Antibody variants against UPF0292 protein PH1700

The target is UPF0292 protein PH1700 from Pyrococcus horikoshii.

Target sequence: MYLENYKRFEAIIDKLREFEGAIIVEGARDEASLRKLGVRAEIIKLSRLPLPEVALIASEYDEVMILTDLDRKGEELARKLAWYLEGYGCKVDTETRRELKMIAKKDIKGIEDLYSLYLRVSLRFWPPEEGI

Starting antibody Fv, numbered sequentially along each chain: VH: EVQLVQSGAEVKKPGSSVKVSCKASGGTFSNHAISWVRQAPGQGLEWMGVILPGVGRINYAQKFQGRVTITADESTSTAYMELSSLRSEDTAVYYCARMSLKGIKFDYWGQGTLVTVSS VL: NFMLTQPHSVSESPGKTVTISCTRSSGSIGHRLVQWYQQRPGSAPTTVIYEDSKRPSGVPDRFSGSIDSSSNSASLTISGLKTEDEADYYCQSQNSGENALVFGGGTKLTVL

The two are predicted to dock like this:
């Protein structure tokens, strides 16, 4: 991961930590990864529920972020979830997932590896004396 | 089969309010988002807002914020749209539409309610 | 906020093919799913395409939908035109925020 992508990656991690809505992920390993990063938002796992039902649960929140896997299937899930949630009147963030895909898809396939990537990248770019 | 039956046509004066009902039959009500869409004579479709009855989540189009109130009564499976401070340009057919749980579409539309605003 | 722009009218002869465009003014057309509705005079709209290219049961396969990312547009294509296809057609997509659902301006299809 190059330095410019590292700065974007750090900004995304900060955004995740500050997010106060609900975050939809595919499974428990994704949830665990986000919690290790210090994410405090409510996390809703897809599990085996139909997508409209997952969206109904998430609709208790005004804003919902969708962090499905960074592949074609995850993109399809994100588009469908966004439809239900926006149809339910929620504000939906699909851009965070898209940005992660642009800067990290060669390093990870999904959110479950995000904490491990953060550790590896942080050691590689450990702050210069002036920067941090 | 699901049907959405709306209240009858209304004639209103400028500055008054109208409340249109949309009764759902033949299915579940609380888990389906109900949108309100209007169409002025000879014009296109314009989204007004949505309610998800079971959660009580409501979202209004910016154009109607402050003039529209959307509610639902789960016991009668009925959604309502009230538009206040009526003007002549509010003359339109008002539709309710139900969001499908079997694909990304509105699967049922009400028959429409003509609201005429005239002096 | 964004707009969906459609031609005001199109016309074509029975048996021919027509394509109705739907251009998104901001944000990528491919980031949200696109629906198409048919409305005959005096009637409520009905869905003819959903999720970009899928047809509901009962809609003939001569109706098709597609996405063109390079022009930031969706298209409804009707082949083998029949006189019963004469109607108004609306595209619809989504926005995150205050105006969650957005309809195109509509296209009047005349079958001559």
């Amino acid at each position: 991961m190059y330095l410019e992508n590292y700065k974007r990656f750090e900004a995304i991690i900060d955004k995740l930590r500050e997010f106060e809505g609900a975050i939809i992920v595919e499974g428990a390993r994704d949830e665990a990864s986000l919690r290790k990063l210090g994410v405090r938002a409510e996390i809703i796992k897809l599990s085996r529920l139909p997508l409209p039902e997952v969206a109904l649960i998430a609709s208790e929140y005004d804003e919902v972020m969708i962090l499905t896997d960074l592949d074609r299937k995850g993109e399809e899930l994100a588009r469908k979830l966004a439809w239900y949630l926006e149809g339910y009147g929620c504000k939906v963030d699909t851009e965070t997932r898209r940005e992660l895909k642009m800067i990290a898809k060669k390093d990870i396939k999904g959110i479950e590896d995000l904490y491990s990537l953060y550790l590896r990248v942080s050691l590689r770019f450990w702050p210069p004396e002036e920067g941090i | 089969e699901v049907q959405l039956v709306q209240s009858g046509a209304e004639v209103k004066k400028p500055g008054s309010s109208v409340k249109v009902s949309c009764k759902a039959s033949g299915g579940t009500f609380s888990n389906h988002a109900i949108s309100w869409v209007r169409q002025a004579p000879g014009q296109g479709l314009e989204w007004m807002g949505v309610i998800l009855p079971g959660v009580g989540r409501i979202n209004y189009a910016q154009k109607f914020q402050g003039r529209v109130t959307i509610t639902a009564d789960e016991s009668t499976s009925t959604a309502y749209m009230e538009l206040s401070s009526l003007r002549s340009e509010d003359t339109a057919v008002y539709y309710c539409a139900r969001m499908s749980l079997k694909g990304i579409k509105f699967d049922y539309w009400g028959q429409g309610t003509l609201v005429t605003v005239s002096s | 906020n964004f707009m969906l722009t459609q031609p005001h009218s199109v016309s074509e002869s029975p048996g021919k093919t027509v394509t109705i465009s739907c251009t998104r003014s901001s944000g990528s057309i491919g980031h949200r799913l696109v629906q198409w509705y048919q409305q005959r005079p005096g009637s409520a709209p009905t869905t003819v395409i959903y999720e970009d290219s899928k047809r509901p049961s009962g809609v003939p396969d001569r109706f098709s939908g597609s996405i063109d990312s390079s022009s930031n547009s969706a298209s409804l294509t009707i082949s083998g035109l029949k006189t019963e296809d004469e109607a108004d057609y609306y595209c619809q997509s989504q926005n995150s925020g205050e105006n969650a659902l957005v309809f195109g301006g509509g296209t009047k299809l005349t079958v001559l």

All structures and binding effects described here are computed predictions, and none has been measured.

1. Q: What does light-chain R32->Y do to the starting design, the first incumbent? The arginine, in CDR-L1, forms a salt bridge with target E86, hydrogen-bonds to target T94 and rests against target A82, though it lies near the like-charged target R98. A: The variant comes out far behind in the prediction. It cannot be placed reliably on the target, so its contacts are unknown. Losing the charge that pairs with target E86 probably outweighs any relief from repulsion.

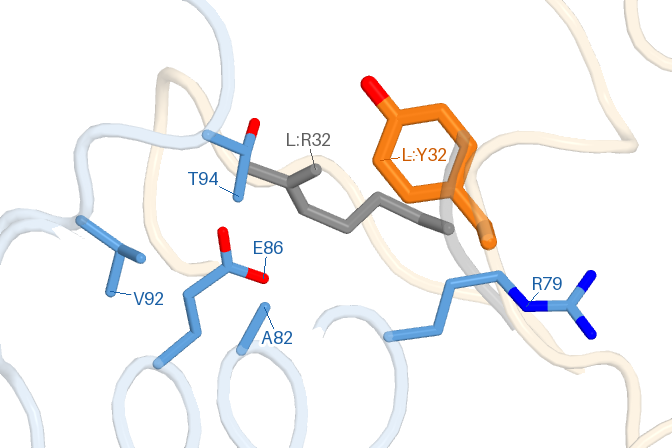
Light-chain R32->Y, with the old side chain in gray, the new one in orange, and target R79, A82, E86, V92 and T94 in blue. The close-ups each come from a single predicted structure, whose polar contacts are dashed; the description keeps to bonds found in a majority of the models.

2. Q: How does light-chain Q94->F fare? This CDR-L3 glutamine hydrogen-bonds to the backbone of target W83 and lies against target W83 and E86. A: The modelled interaction gets much weaker, and the incumbent stays. No dependable bound structure emerges. Phenylalanine cannot make the side-chain hydrogen bond, and in these surroundings its ring apparently brings nothing that compensates.

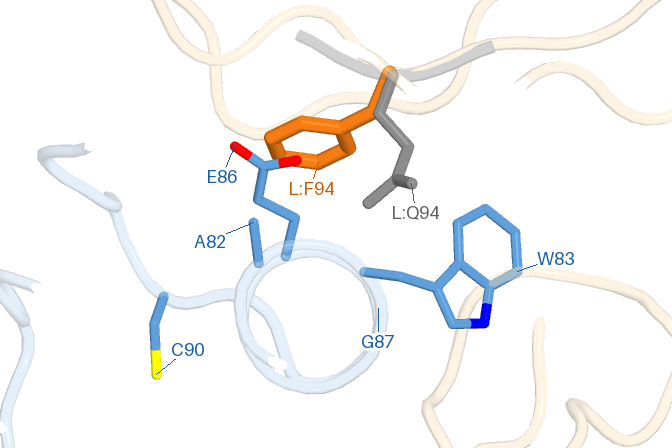
Light-chain Q94->F, overlaid on the incumbent's pose, with target A82, W83, E86 and G87.

3. Q: What follows from heavy-chain R57->Y? From CDR-H2, the arginine forms a salt bridge with target D62, hydrogen-bonds to the backbone of target S59 and Y61, and lies along target Y88, G89 and C90. A: The prediction puts this variant far behind the incumbent. Its position on the target is uncertain. Tyrosine offers bulk and a hydroxyl, but probably cannot replace a charged group that donates hydrogen bonds in several directions.

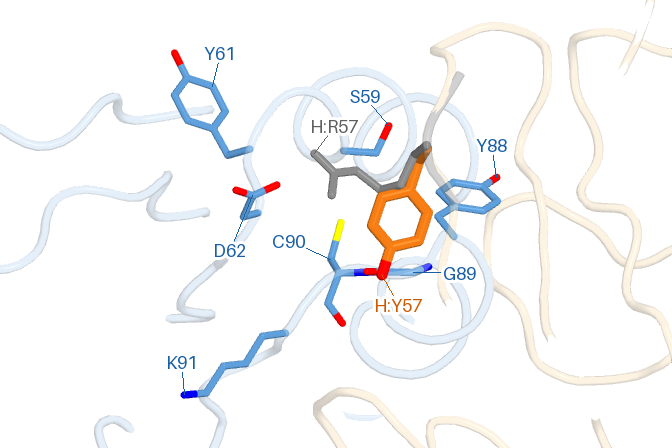
Heavy-chain R57->Y, overlaid on the incumbent's pose, with target S59, Y61, D62 and Y88.

4. Q: What is the effect of light-chain S96->D? The serine, in CDR-L3, hydrogen-bonds to the backbone of target V92, a strand residue. A: The modelled interaction becomes far weaker, so serine stays. There is no trustworthy structure to inspect. Aspartate lacks serine's donor hydroxyl, and its negative charge may be unwelcome near target E86.

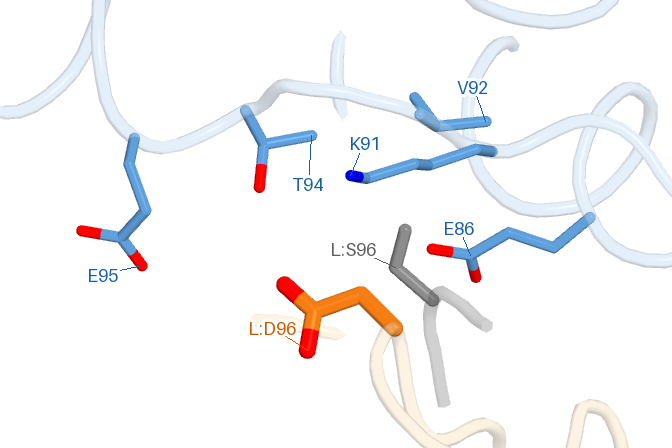
Light-chain S96->D with target E86, K91, V92, T94 and E95.

5. Q: How does light-chain Q94->L compare? It replaces the glutamine that touches target W83 and E86 and bonds to the W83 backbone. A: This variant falls far behind in the prediction, with no reliable placement. Leucine is close to glutamine in size, which suggests that in this incumbent the loss of the polar amide matters, apart from any question of bulk.

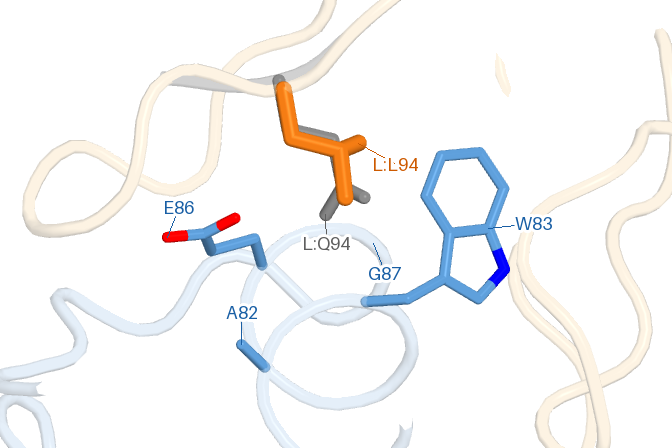
Light-chain Q94->L, overlaid on the incumbent's pose, with target A82, W83, E86 and G87.

6. Q: What happens with heavy-chain R57->H? The arginine pairs with target D62 and bonds to the backbone of target S59 and Y61. A: The modelled interaction weakens sharply, and arginine is retained. The new contacts cannot be read with confidence. Histidine is shorter and mostly uncharged at neutral pH, so it probably lacks both the reach and the charge for this site.

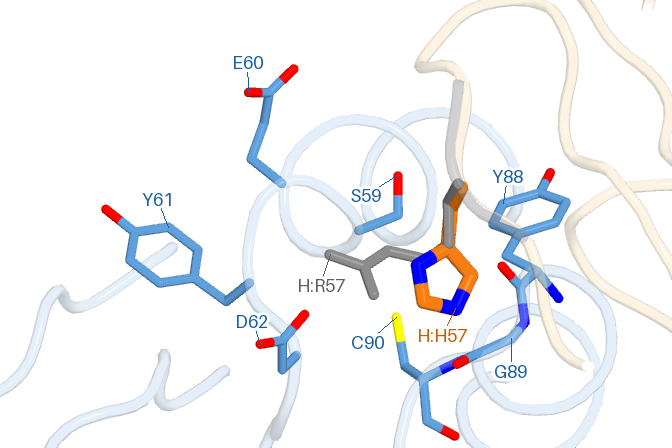
Heavy-chain R57->H, overlaid on the incumbent's pose, with target S59, Y61, D62 and Y88.

7. Q: What does heavy-chain K105->M change? This CDR-H3 lysine only grazes target W83. A: The variant comes out ahead in the prediction and becomes the incumbent. Methionine makes equally marginal contact with target W83, so the contacts do not explain the gain. A long, flexible side chain without a charge may simply sit better at this point in the loop.

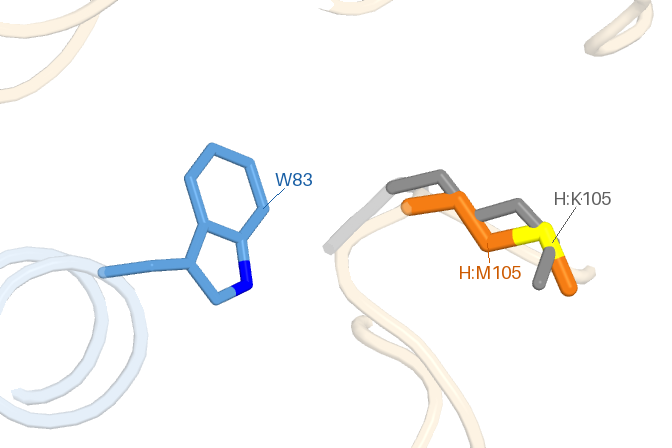
Heavy-chain K105->M with target W83.

8. Q: With heavy-chain M105 carried forward, how does light-chain Q94->R fare? The glutamine now rests against target W83 and hydrogen-bonds to target E86. A: It finishes far behind the incumbent in the prediction. No clear binding arrangement results. Although arginine could in principle pair with target E86, its long, charged side chain may be hard to accommodate here.

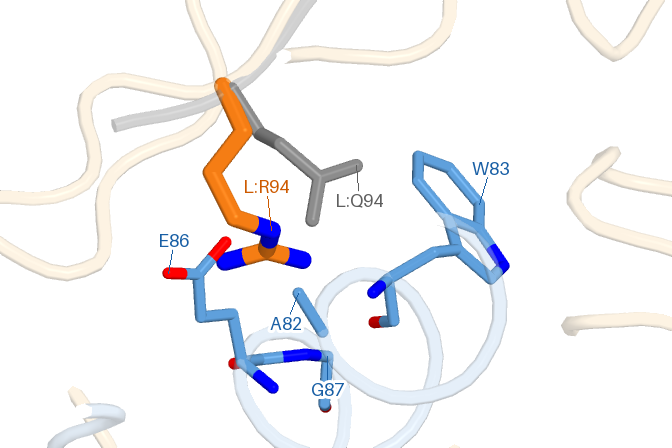
Light-chain Q94->R, overlaid on the incumbent's pose, with target A82, W83, E86 and G87.

9. Q: What comes of heavy-chain M105->V? The methionine makes only glancing contact with target W83. A: The modelled interaction gets much weaker, so methionine stays. The variant has no dependable placement. Since valine is also uncharged, removing lysine's charge is evidently not enough. A short side chain that branches next to the backbone may support CDR-H3 less well than a long, unbranched one.

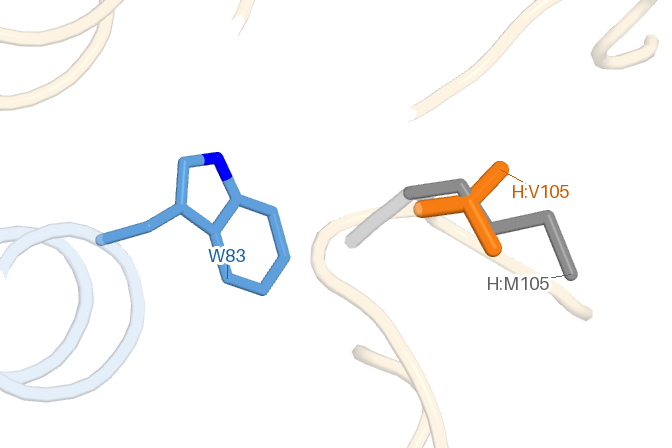
Heavy-chain M105->V with target W83.

10. Q: What is the effect of heavy-chain I104->A? This CDR-H3 isoleucine sits against target K80, W83 and Y84, along one face of a helix. A: The variant comes out far ahead in the prediction and takes over as the incumbent. Alanine touches only target W83, but the backbone of heavy-chain G103 gains a hydrogen bond to target Y84, and light-chain L33 now reaches target W83. The smaller side chain probably lets the surrounding loops settle closer to the helix. A residue with many contacts can still be too large for its place.

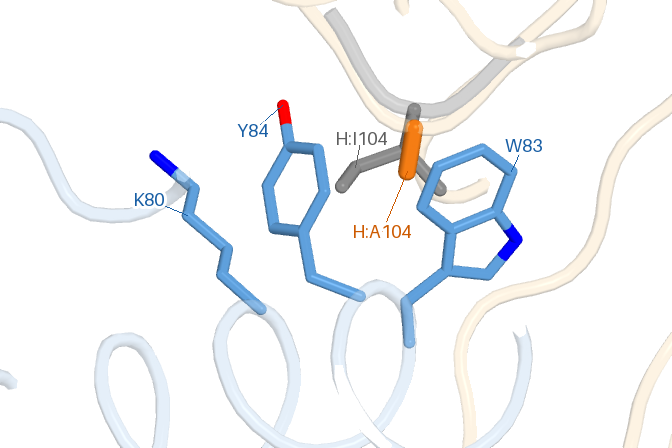
Heavy-chain I104->A with target K80, W83 and Y84.

11. Q: With heavy-chain A104 and M105 in place, what does light-chain H31->D do? The histidine, in CDR-L1, lies against target R98 and hydrogen-bonds to it. A: The prediction is about level, and the incumbent stays. Aspartate forms a salt bridge with target R98 but also sits near the negatively charged target E75. The attraction and repulsion may roughly cancel.

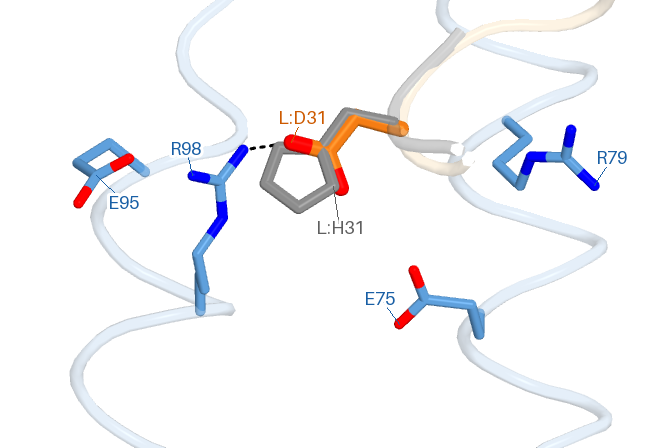
Light-chain H31->D with target E75, R79, E95 and R98.

12. Q: How does heavy-chain R57->M compare? The arginine still pairs with target D62, bonds to the backbone of target S59 and Y61, and touches target Y88, G89 and C90. A: The modelled interaction is far weaker, and the edit is dropped. Methionine keeps only the contact with target Y88. Heavy-chain N59 gains a hydrogen bond to that residue's backbone, while heavy-chain V50 loses touch with target G87 and light-chain L33 with target W83. Together with the tyrosine and histidine variants, this suggests that the site needs arginine's charged, hydrogen-bonding tip as well as its length.

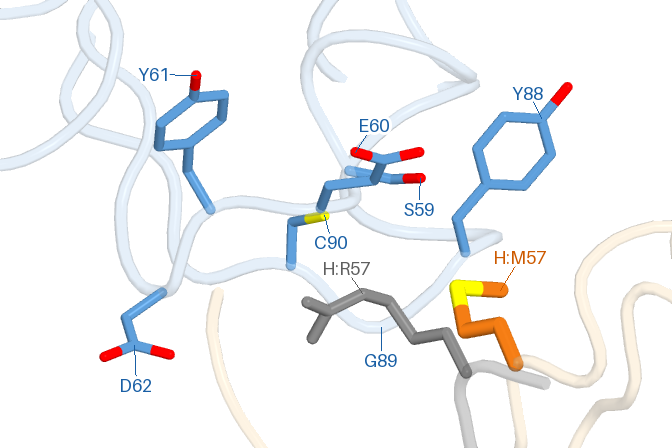
Heavy-chain R57->M with target S59, Y61, D62, Y88, G89 and C90.

13. Q: What happens with light-chain E51->R? This CDR-L2 glutamate lies against target K80 and forms a salt bridge with it. A: The variant lands far behind the incumbent in the prediction. Its bound structure is uncertain, but the likely cause is the charge reversal, which removes the salt bridge and puts a positive group beside the target's lysine.

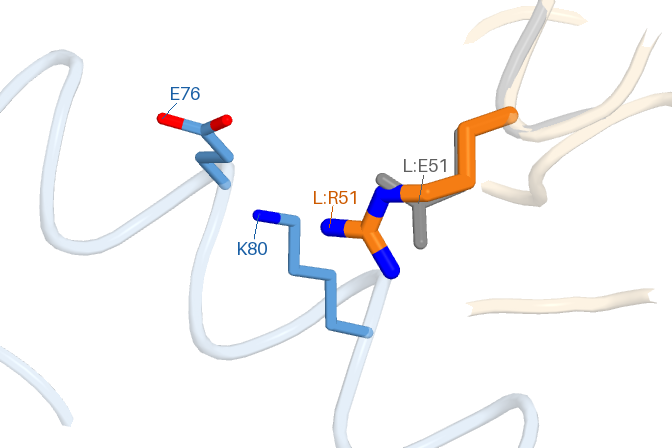
Light-chain E51->R, overlaid on the incumbent's pose, with target E76 and K80.

14. Q: What follows from light-chain L33->E? The leucine, in CDR-L1, nestles against target R79, K80 and W83. A: The modelled interaction weakens greatly, so leucine stays. Glutamate touches only target R79. Light-chain R32 also loses its backbone hydrogen bond to target R79 and its close packing with target E86, and light-chain Q94 loses a hydrogen bond to the backbone of target A82. Despite the positive charges nearby, this spot seems to call for a nonpolar partner, perhaps for the hydrocarbon stems of the target's arginine and lysine.

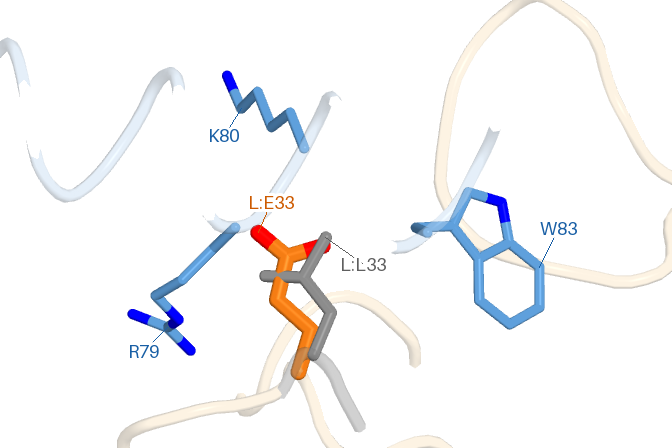
Light-chain L33->E with target R79, K80 and W83.

15. Q: What does light-chain Q94->F do in the present incumbent? Here the glutamine hydrogen-bonds to target A82, W83 and E86, and lies against the latter two. A: The variant comes out ahead in the prediction and becomes the incumbent. Phenylalanine gives up those hydrogen bonds and rests against target E86, while heavy-chain F106 and light-chain Q92 and L101 all gain contact with target W83. Light-chain H31 loses its packing with target R98, light-chain L33 parts from target W83, and the backbone of light-chain S96 loses a hydrogen bond to target E86.

Repacking around the tryptophan appears to outweigh these losses. The same edit falls far behind in variant 2, which differs only in lacking heavy-chain I104->A and K105->M. The alanine may make room for the rearrangement, but no variant separates its part in this from the methionine's.

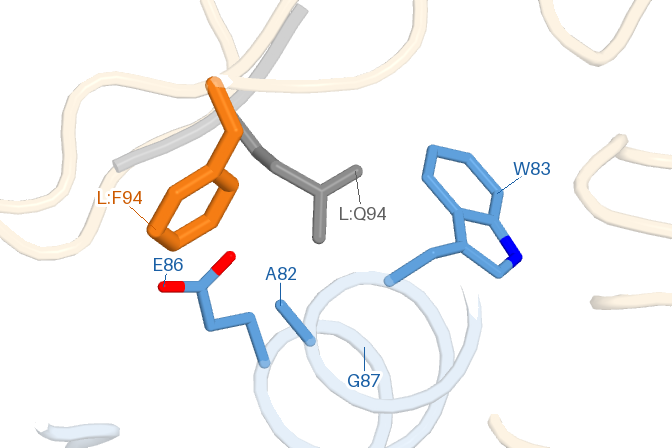
Light-chain Q94->F with target A82, W83, E86 and G87.

16. Q: With light-chain F94 carried forward, how does heavy-chain G103->W fare? This CDR-H3 glycine hydrogen-bonds to target Y84 through its backbone. A: The modelled interaction is about unchanged, and glycine stays. Tryptophan keeps the backbone bond, and its ring adds no contact. Heavy-chain R57 gains a hydrogen bond to the backbone of target E60, the heavy-chain A104 backbone bonds to target Y84, and light-chain L33 regains target W83. Light-chain Q92 and L101 lose contact with target W83, so the gains and losses plausibly balance.

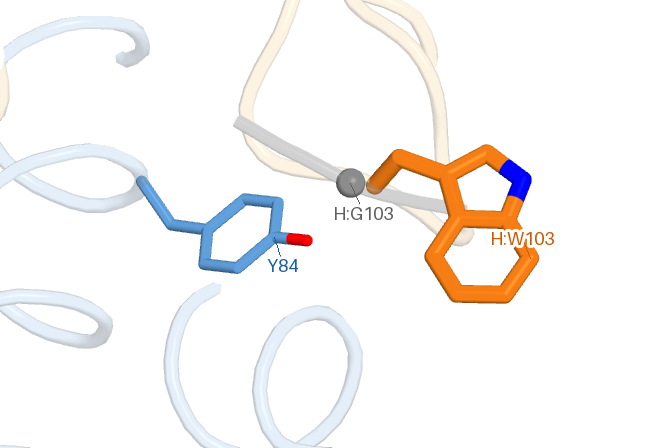
Heavy-chain G103->W with target Y84.

The best design overall is variant 15, which carries heavy-chain I104->A, heavy-chain K105->M and light-chain Q94->F. It comes out far ahead of the starting design in the prediction, and its interface is modelled with confidence.

Final sequence: VH: EVQLVQSGAEVKKPGSSVKVSCKASGGTFSNHAISWVRQAPGQGLEWMGVILPGVGRINYAQKFQGRVTITADESTSTAYMELSSLRSEDTAVYYCARMSLKGAMFDYWGQGTLVTVSS VL: NFMLTQPHSVSESPGKTVTISCTRSSGSIGHRLVQWYQQRPGSAPTTVIYEDSKRPSGVPDRFSGSIDSSSNSASLTISGLKTEDEADYYCQSFNSGENALVFGGGTKLTVL

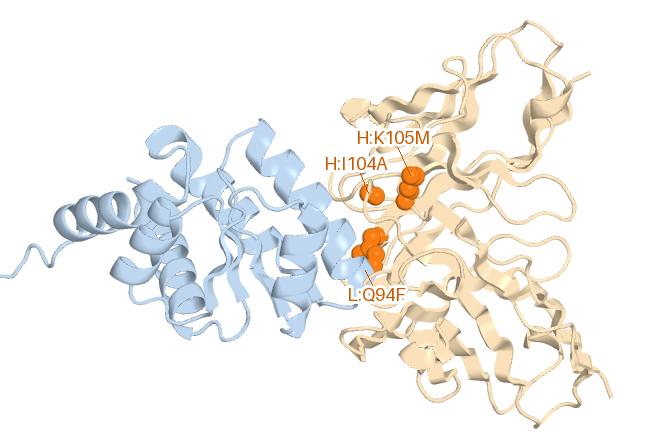
The whole final complex, with the target in pale blue, the antibody in pale orange, and the side chains that differ from the start as orange spheres.

What does this target want from a binder? The predictions favor a close, largely nonpolar fit around the helix bearing target W83, Y84 and Y88. Heavy-chain M99, A104 and F106 and light-chain Q35, Q92 and L101 surround the tryptophan, while the heavy-chain G103 backbone bonds to target Y84. The preferred side chains are small at heavy-chain 104, long, unbranched and uncharged at heavy-chain 105, and nonpolar at light-chain 33. Phenylalanine is favored at light-chain 94 with both heavy-chain edits present, whereas glutamine does much better in their absence.

Around that core, the predictions favor matched charges: heavy-chain R57 with target D62, light-chain R32 with target E86, and light-chain E51 with target K80. Light-chain D52 also pairs with target R79, though no variant tests it. The edits to avoid are those that neutralize either of these antibody arginines, reverse the charge at light-chain 51, put an acid at light-chain 33 or 96, or put valine at heavy-chain 105. Leucine and arginine at light-chain 94 also fare badly in the designs where they are tried. Aspartate at light-chain 31 and tryptophan at heavy-chain 103 are tolerated but bring no predicted gain.